Side-chain swaps in a minibinder against a bacterial acyl carrier protein

The target was a bacterial acyl carrier protein, a member of the family of small, acidic proteins that carry growing acyl chains between enzymes.

Target sequence: MTRDDIMEKVVEVLEDALGADPEDIVPAASLTADLDAESIDFLDIVFKLEQTFGFKVGQGELFPENMTDNEEWVQGDDITEAGMAMLQEKLPHVDLTPVIESKKVSKLAGIVTVDSIVNFVERKLDAAG

The site centred on a target helix where exposed hydrophobic side chains lay among acidic ones, with loops at either end. The binder was a 63-residue minibinder that presented two helices to this surface.

Starting binder sequence: SEDEEEDERIERKIRIADFYLEELRRNRGEYDEEYFEYAERALRIARRELEEELERRRRRRRQ

Backbone model:
């Protein structure tokens, strides 16, 4: 399955889950900031991806979990070296550049894009492969 | 109206949460315990937030 094939199916999932126009579902679009995703929408998207591609998505694999409760990772709005290492390990599908450069937790808002989802699916299918 | 459309959007999302809660509970054996507890709690919280928003909107219109 090519990356273009994956993109087409992800666009369909997002259109179905969010009611968004396909023309707005572009690689750089943030799920929360640009496509208005809410907490229930993230769960809906996960289940739809599982059905579409035939894999299972574990807790926190696709979308970042709240890390602010762990003082080893986060102190105020600042991300520690341990926190940064954890983010890079858990979110290889996400372009973390804004967070890496700023070291600020607030830069995680809206970090997951359409492209992030396509990257996640691609990695998941390669692992099964 | 815009208020009715937004209420219907919220109501639809509550139905989605209920659908997934039912599916999750029916198929409990397909999930490890940690995942099930996380997903079930996340769905319940999301559903409650939607119910509270719908109630706030309805209360606002009565005033």
């Amino acid at each position: 399955m090519t990356r273009d094939d994956i993109m087409e199916k992800v666009v369909e999932v997002l259109e179905d889950a969010l009611g968004a126009d396909p023309e707005d579902i572009v690689p750089a679009a943030s799920l929360t900031a640009d496509l208005d995703a809410e907490s229930i929408d993230f769960l809906d998207i996960v289940f739809k991806l599982e059905q579409t591609f035939g894999f299972k998505v574990g807790q926190g694999e696709l979308f970042p979990e709240n890390m602010t409760d762990n003082e080893e990772w986060v102190q105020g709005d600042d991300i520690t070296e341990a926190g940064m290492a954890m983010l890079q390990e858990k979110l290889p599908h996400v372009d973390l550049t804004p967070v890496i450069e700023s070291k600020k937790v607030s830069k995680l808002a809206g970090i997951v894009t359409v492209d992030s989802i396509v990257n996640f699916v691609e990695r998941k299918l390669d692992a099964a492969g | 109206s815009e208020d009715e459309e937004e209420d219907e959007r919220i109501e639809r999302k509550i139905r989605i949460a209920d659908f997934y809660l039912e599916e999750l509970r029916r198929n409990r054996g397909e999930y490890d315990e940690e995942y099930f507890e996380y997903a079930e709690r996340a769905l319940r919280i999301a559903r409650r937030e939607l119910e509270e928003e719908l109630e706030r909107r309805r209360r606002r219109r009565r005033q």

In the starting model, the binder's first helix met the target's acids Glu38, Asp41 and Asp44 and also touched Ile40 and Phe47. Its second helix lay against the target's Ile40, Leu43 and Gln59. Both chains had a leucine at position 43. All structures and changes in binding described here were predicted by computation, and none was measured. Each round made a swap in the working design, meaning the best binder up to that point, and was judged against it.

1. The swap p.Ile16Tyr, in the binder's first helix, made predicted affinity far lower. Ile16 had rested against the target's Asp44, whereas the tyrosine variant could not be placed on the target with confidence. A long, rigid aromatic side chain may have been too much for a space that suited compact isoleucine. The starting binder remained the working design.

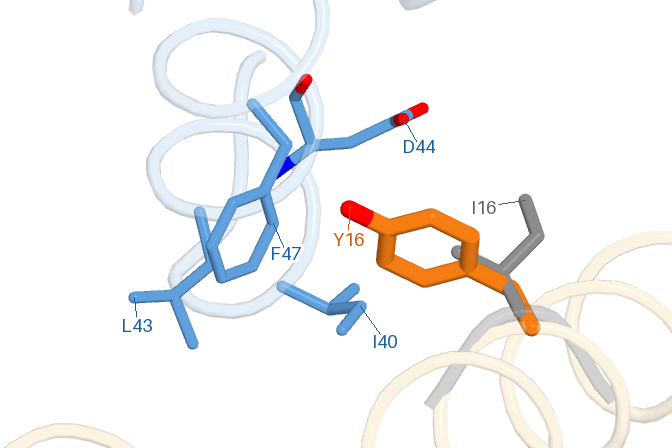
The p.Ile16Tyr variant is laid onto the earlier design's pose near the target's Ile40, Leu43, Asp44 and Phe47, with the old side chain gray, the new one orange and target residues blue. Throughout, dashed lines are the polar contacts of just the one model drawn; the description keeps to bonds found in a majority of the models.

2. With p.Ala42Met, in the second helix, the design ranked worse. Alanine had touched the target's Leu43, and methionine touched the same residue without finding another partner. The contacts alone did not explain the decline, though a long, flexible chain may have been awkward to accommodate where a methyl group already reached the target. Ala42 was kept.

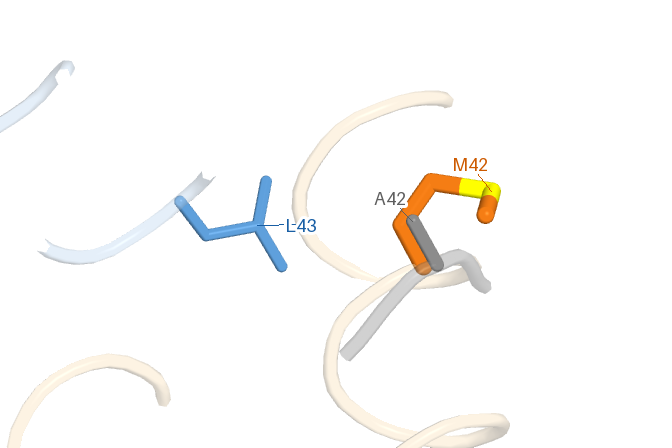
Close-up of p.Ala42Met beside the target's Leu43.

3. Computed binding went down sharply with p.Ala17Thr, in the first helix. Ala17 had only grazed the target's Ile40, yet with threonine there the model gave no reliable arrangement of the complex. Threonine is bulkier, branches close to the backbone and favors helices less than alanine does, so crowding or a less stable helix could have been responsible. The swap was dropped.

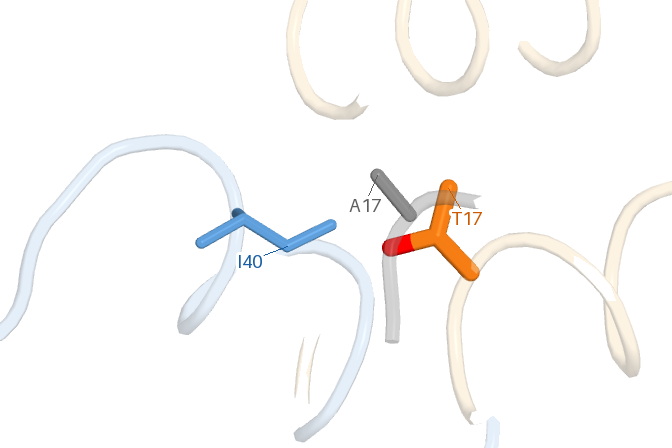
Close-up of p.Ala17Thr with the target's Ile40.

4. The first-helix swap p.Lys13Arg ranked far worse. Lys13 had formed salt bridges with the target's Glu38 and Asp41 while lying against Ile40, and the arginine variant had no dependable bound position. Since the positive charge was preserved, shape was the likelier problem. Lysine's slim chain and compact tip could serve both the hydrophobic residue and the acids, which arginine's broad, flat end perhaps could not. Lysine stayed.

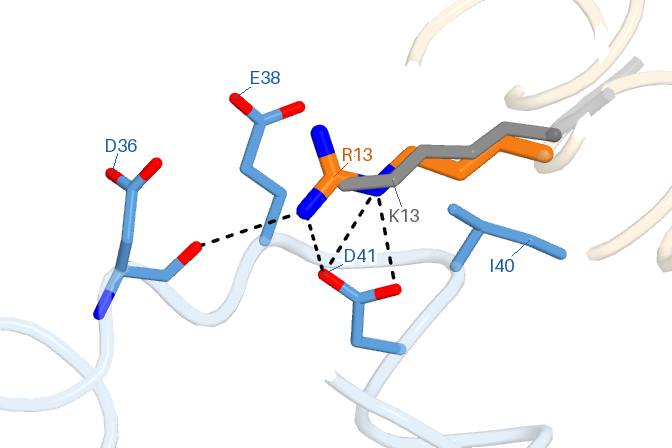
Close-up of p.Lys13Arg among the target's Asp36, Glu38, Ile40 and Asp41.

5. Predicted affinity was much lower for p.Ala42Gly, in the second helix. The swap removed the methyl group that had met the target's Leu43, and the placement of the binder became uncertain. Glycine also loosens a helix, which may have added to the cost. Together with the methionine result, this suggested that the position wanted a small side chain, but did need one. Alanine was again retained.

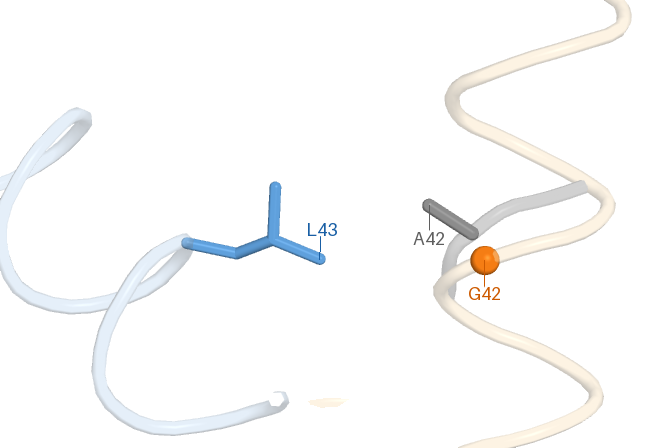
Close-up of p.Ala42Gly next to the target's Leu43.

6. Further along the second helix, p.Leu50Ala sent computed binding down. Leu50 had leaned on the target's Ile40, and the shortened variant yielded no trustworthy model of the complex. Alanine suits a helix well, so the loss more probably came from reduced hydrophobic cover over Ile40. The working design kept its leucine.

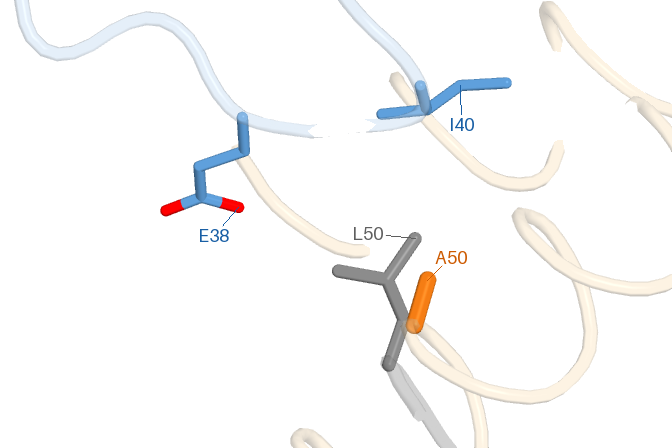
Close-up of p.Leu50Ala with the target's Glu38 and Ile40.

7. The binder ranked far worse with p.Tyr20Gly, in the first helix. Tyr20 had hydrogen-bonded to the target's Asp44 and pressed against both Asp44 and Phe47. Without it, the model could not settle on how the chains met. Glycine removed the ring and its polar group and made the backbone more flexible, so this round alone could not say which change mattered most. It was not carried forward.

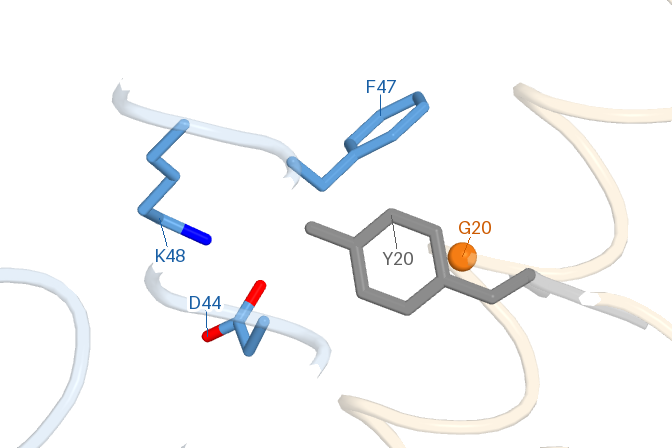
Close-up of p.Tyr20Gly facing the target's Asp44, Phe47 and Lys48.

8. For p.Leu43Tyr, in the binder's second helix, predicted affinity was far lower. The binder's leucine had met the target's own Leu43 in a purely hydrophobic contact, and the tyrosine variant's position on the target was left in doubt. The larger ring probably fitted poorly, and its hydroxyl may have lacked a partner in these nonpolar surroundings. The working design was unchanged.

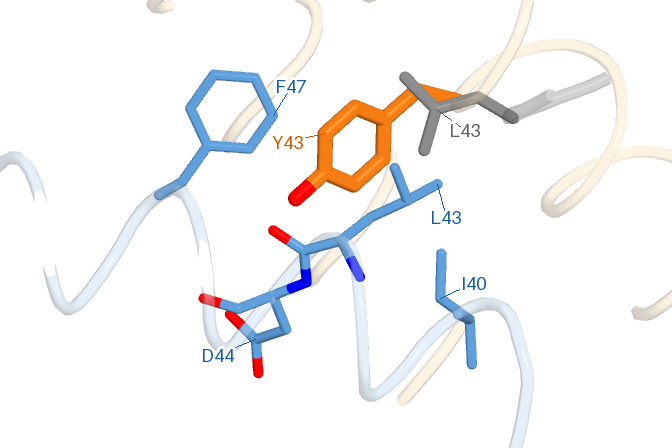
Close-up of the binder's p.Leu43Tyr with the target's Ile40, Leu43, Asp44 and Phe47.

9. The first-helix swap p.Tyr20His left computed binding about level. Histidine reproduced what tyrosine had done, hydrogen-bonding to the target's Asp44 and lying against Asp44 and Phe47. Set beside the glycine result, this suggested that a flat ring with a hydrogen-bond donor met the needs of the position, even when the ring was smaller. With no clear gain, Tyr20 stayed.

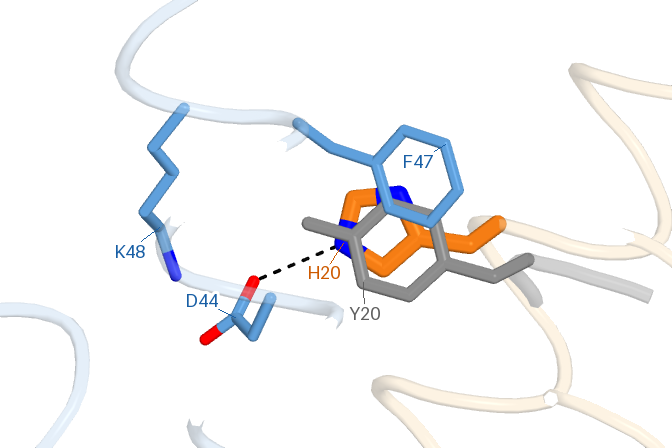
Close-up of p.Tyr20His near the target's Asp44, Phe47 and Lys48.

10. Predicted affinity was far higher with p.Glu53Arg, in the second helix. Glu53 had made no lasting contact with the target, whereas arginine formed a salt bridge with the target's Glu38. The binder's Arg9 gave up its own bridge to that residue, so Glu38 in effect changed partners. The gain may have come from a better-placed bridge, together with the removal of a negative charge near an acidic surface. This variant became the working design.

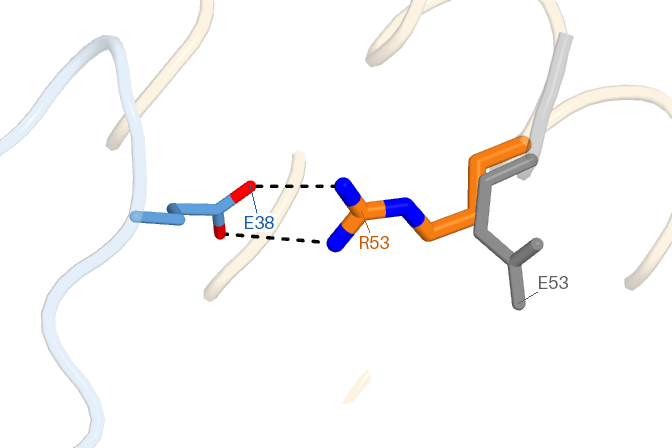
Close-up of p.Glu53Arg and the target's Glu38.

11. With p.Tyr35Ile, near the start of the second helix, the binder ranked better. Tyr35 had only brushed the target's Phe47, Glu50 and Val57, while isoleucine settled against Gly58 in the target's loop. The binder's Tyr31, in the loop between its helices, also came to rest on the target's Lys56. Glycine leaves the backbone exposed, and a compact hydrophobic side chain may have let this end of the binder approach it more closely. Ile35 joined Arg53 in the working design.

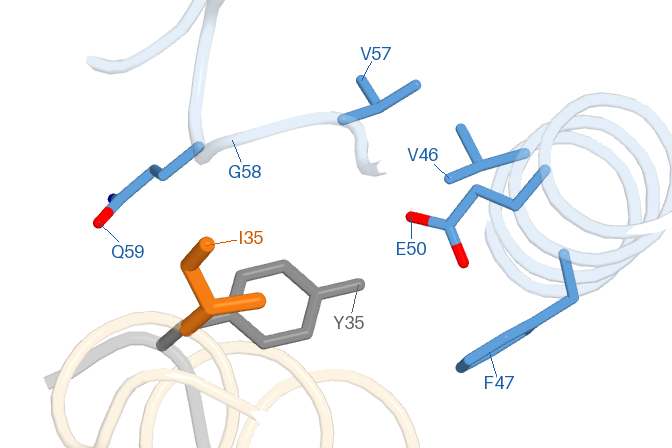
Close-up of p.Tyr35Ile with the target's Val46, Phe47, Glu50, Val57, Gly58 and Gln59.

12. Computed binding went down steeply with p.Ala17Tyr, in the first helix. Where alanine had scarcely reached the target's Ile40, tyrosine hydrogen-bonded to the backbone of Ile40 and Asp44 and lay against the target's Leu43 and Asp44. Meanwhile the binder's Lys13 lost both its salt bridge to Glu38 and its contact with Ile40. The ring appeared to win its new contacts by disturbing more valuable ones nearby, consistent with there being little room at this position. Ala17 was retained.

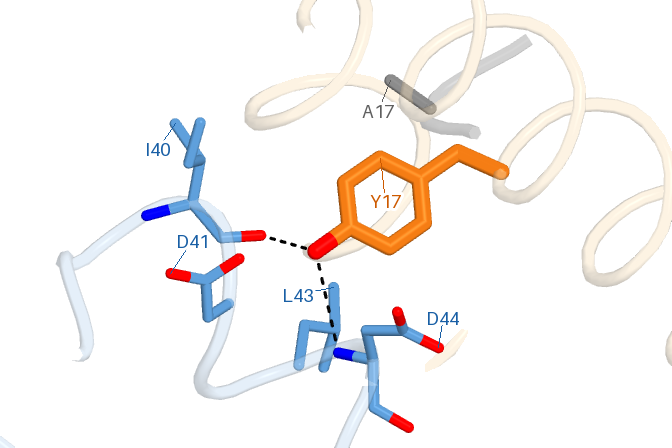
Close-up of p.Ala17Tyr among the target's Ile40, Asp41, Leu43 and Asp44.

13. At the end of the first helix, p.Glu30Arg ranked far worse. Glu30 had been in marginal contact with the target's Lys56, but arginine found no stable partner and the binder shifted on the target. The binder's Tyr31, Ile35 and Tyr38 came away from Lys56, Gly58 and Gln59, respectively. At the other end, its Arg9 formed a salt bridge with the target's Asp36 and its Lys13 hydrogen-bonded to that residue's backbone, while its Glu6 came close to the like charge of Asp36. Repulsion between the new arginine and Lys56 plausibly drove the movement. The swap was discarded.

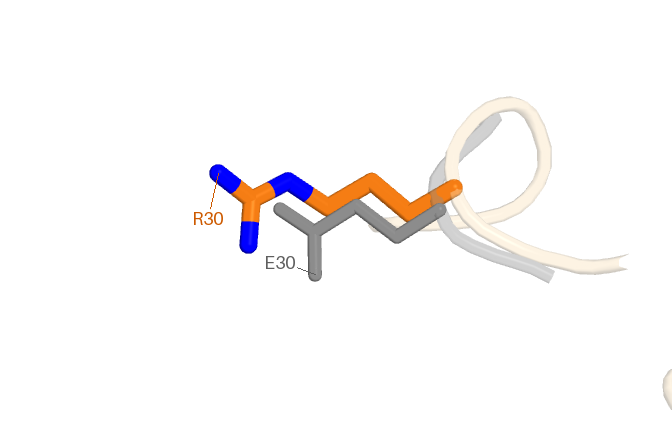
Close-up of p.Glu30Arg with the old binder laid onto the new pose and no target residue near enough to be drawn.

14. Predicted affinity was essentially unchanged by p.Glu23Arg, in the first helix. Glutamate had had no consistent partner on the target, and arginine gained a hydrogen bond to the target's Gln51. Such a bond at the edge of an interface competes with water and restrains a flexible side chain, which may explain why it brought no clear benefit. The working design kept Glu23.

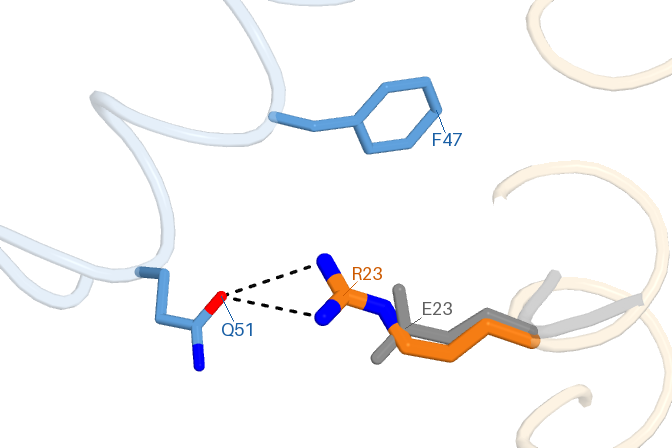
Close-up of p.Glu23Arg near the target's Phe47 and Gln51.

15. The swap p.Ala17Glu, in the first helix, made predicted affinity much lower. Alanine's slight contact with the target's Ile40 gave way to a complex that could not be modelled reliably. A negative charge near the target's Asp41 was probably unwelcome, but neutral threonine and tyrosine had also fared badly. The simplest explanation for all three was that the space suited nothing larger than alanine, which stayed in place.

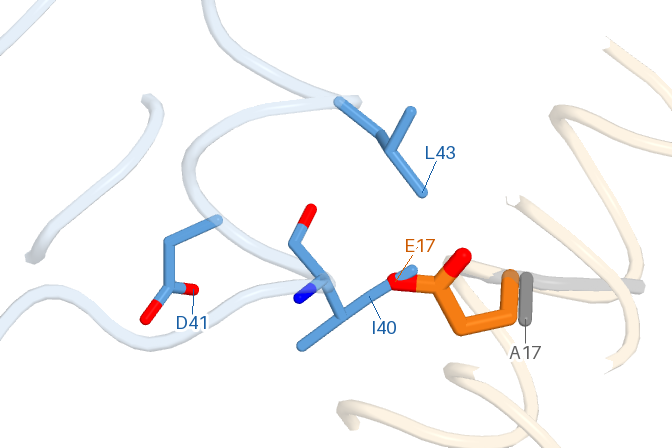
The p.Ala17Glu variant is laid onto the earlier design's pose beside the target's Ile40, Asp41 and Leu43.

16. Computed binding went far down with p.Tyr20Phe, in the first helix. In the working design, Tyr20 hydrogen-bonded to the target's Asp44 and Lys48. Phenylalanine still lay against Asp44 and Phe47 and also reached the target's Leu43, but the hydrogen bonds were gone. The binder shifted much as in round 13, with its Glu6, Arg9 and Lys13 meeting the target's Asp36 while its Tyr31, Ile35 and Tyr38 left the target's loop. Only a hydroxyl had been removed, and histidine had been tolerated, so the polar bond to Asp44 probably helped hold the binder in register. Tyr20 was kept.

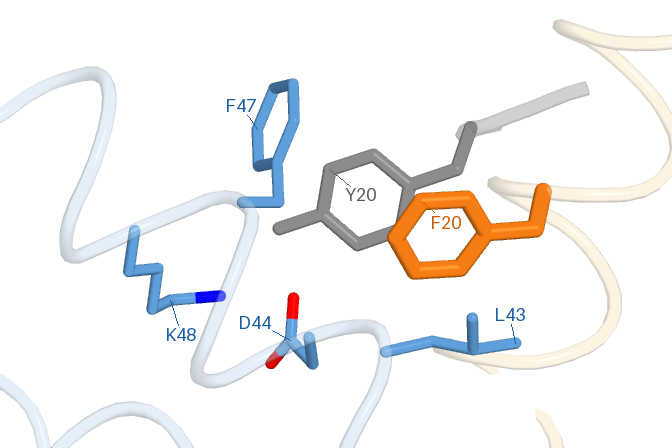
Close-up of p.Tyr20Phe with the target's Leu43, Asp44, Phe47 and Lys48.

17. The design ranked better with p.Ala39Tyr, in the second helix. Alanine had only skimmed the target's Phe47. Tyrosine lay against the target's Leu43, Val46 and Phe47 and hydrogen-bonded to the backbone of Val57. The binder's Tyr31 gained a hydrogen bond to the target's Glu50, although Ile35 lost its contact with Gly58. Unlike Ala17, this alanine seemed to face unfilled space, with hydrophobic surface for a ring and a backbone partner for a hydroxyl. Tyr39 entered the working design.

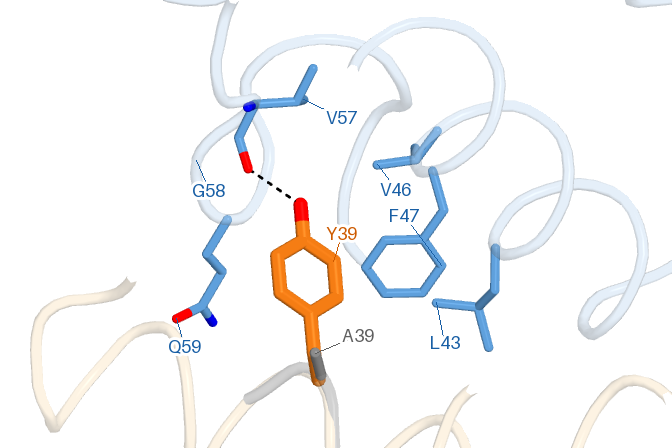
Close-up of p.Ala39Tyr among the target's Leu43, Val46, Phe47, Val57, Gly58 and Gln59.

18. With p.Glu30Asn, at the end of the first helix, the design ranked about the same. Glu30 had by then formed a salt bridge with the target's Lys56. Asparagine made only glancing contact with that lysine, and the binder's Tyr31 also lost its contact with it. These interactions therefore seemed dispensable, which suggested that the trouble in round 13 had come from adding arginine more than from removing the acid. Glu30 stayed.

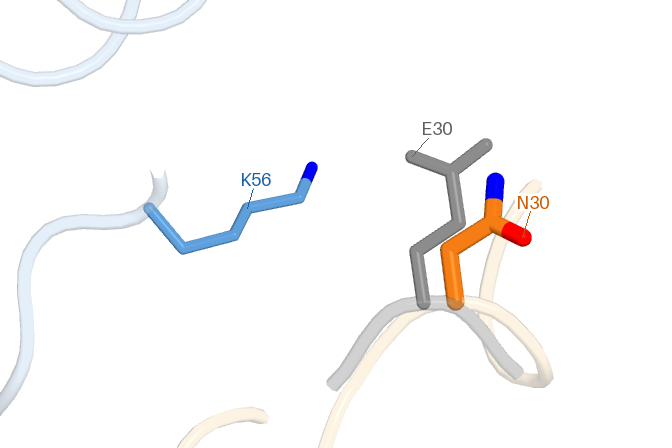
Close-up of p.Glu30Asn beside the target's Lys56.

The best design overall was the one from round 17, carrying p.Tyr35Ile + p.Ala39Tyr + p.Glu53Arg. It ranked far better than the starting binder, and its interface was predicted with confidence.

Final binder sequence: SEDEEEDERIERKIRIADFYLEELRRNRGEYDEEIFEYYERALRIARRELEERLERRRRRRRQ

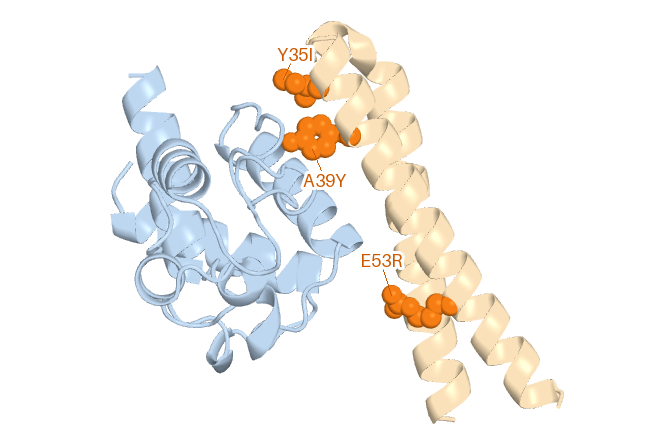
The whole final complex is shown with the target pale blue, the binder pale orange and the side chains that differ from the start as orange spheres.

Taken together, the predictions favored a binder that covered the hydrophobic face of the target helix and paired with the acids along it. The target's Ile40 was covered by the binder's Ile16, Ala46 and Leu50, along with the chain of Lys13. The target's Leu43, Val46 and Phe47 were served by the binder's Tyr39, Ala42 and Leu43. At the acidic end, the predictions favored lysine at binder position 13, bridging the target's Glu38 and Asp41, and arginine at 53, bridging Glu38. Position 20 needed a ring that could hydrogen-bond to the target's Asp44, with tyrosine and histidine both serving. Toward the target's loop, tyrosine was favored at 39, where it reached the backbone of Val57, and isoleucine was preferred to tyrosine at 35, although its contact with Gly58 did not persist. The binder's Tyr31 and Tyr38 completed that edge but were never swapped.

The predictions disfavored enlarging the binder's Ala17, replacing Ala42 with glycine or methionine, putting tyrosine at 16 or 43, shortening Leu50, and stripping position 20 of its polar group. Arginine was no general answer to this acidic target: it helped at 53, made no clear difference at 23, and lowered computed binding both in place of Lys13 and at 30, near the target's Lys56. Added bulk was favored only where there appeared to be room for it and the contacts of Lys13 and Tyr20 stayed intact.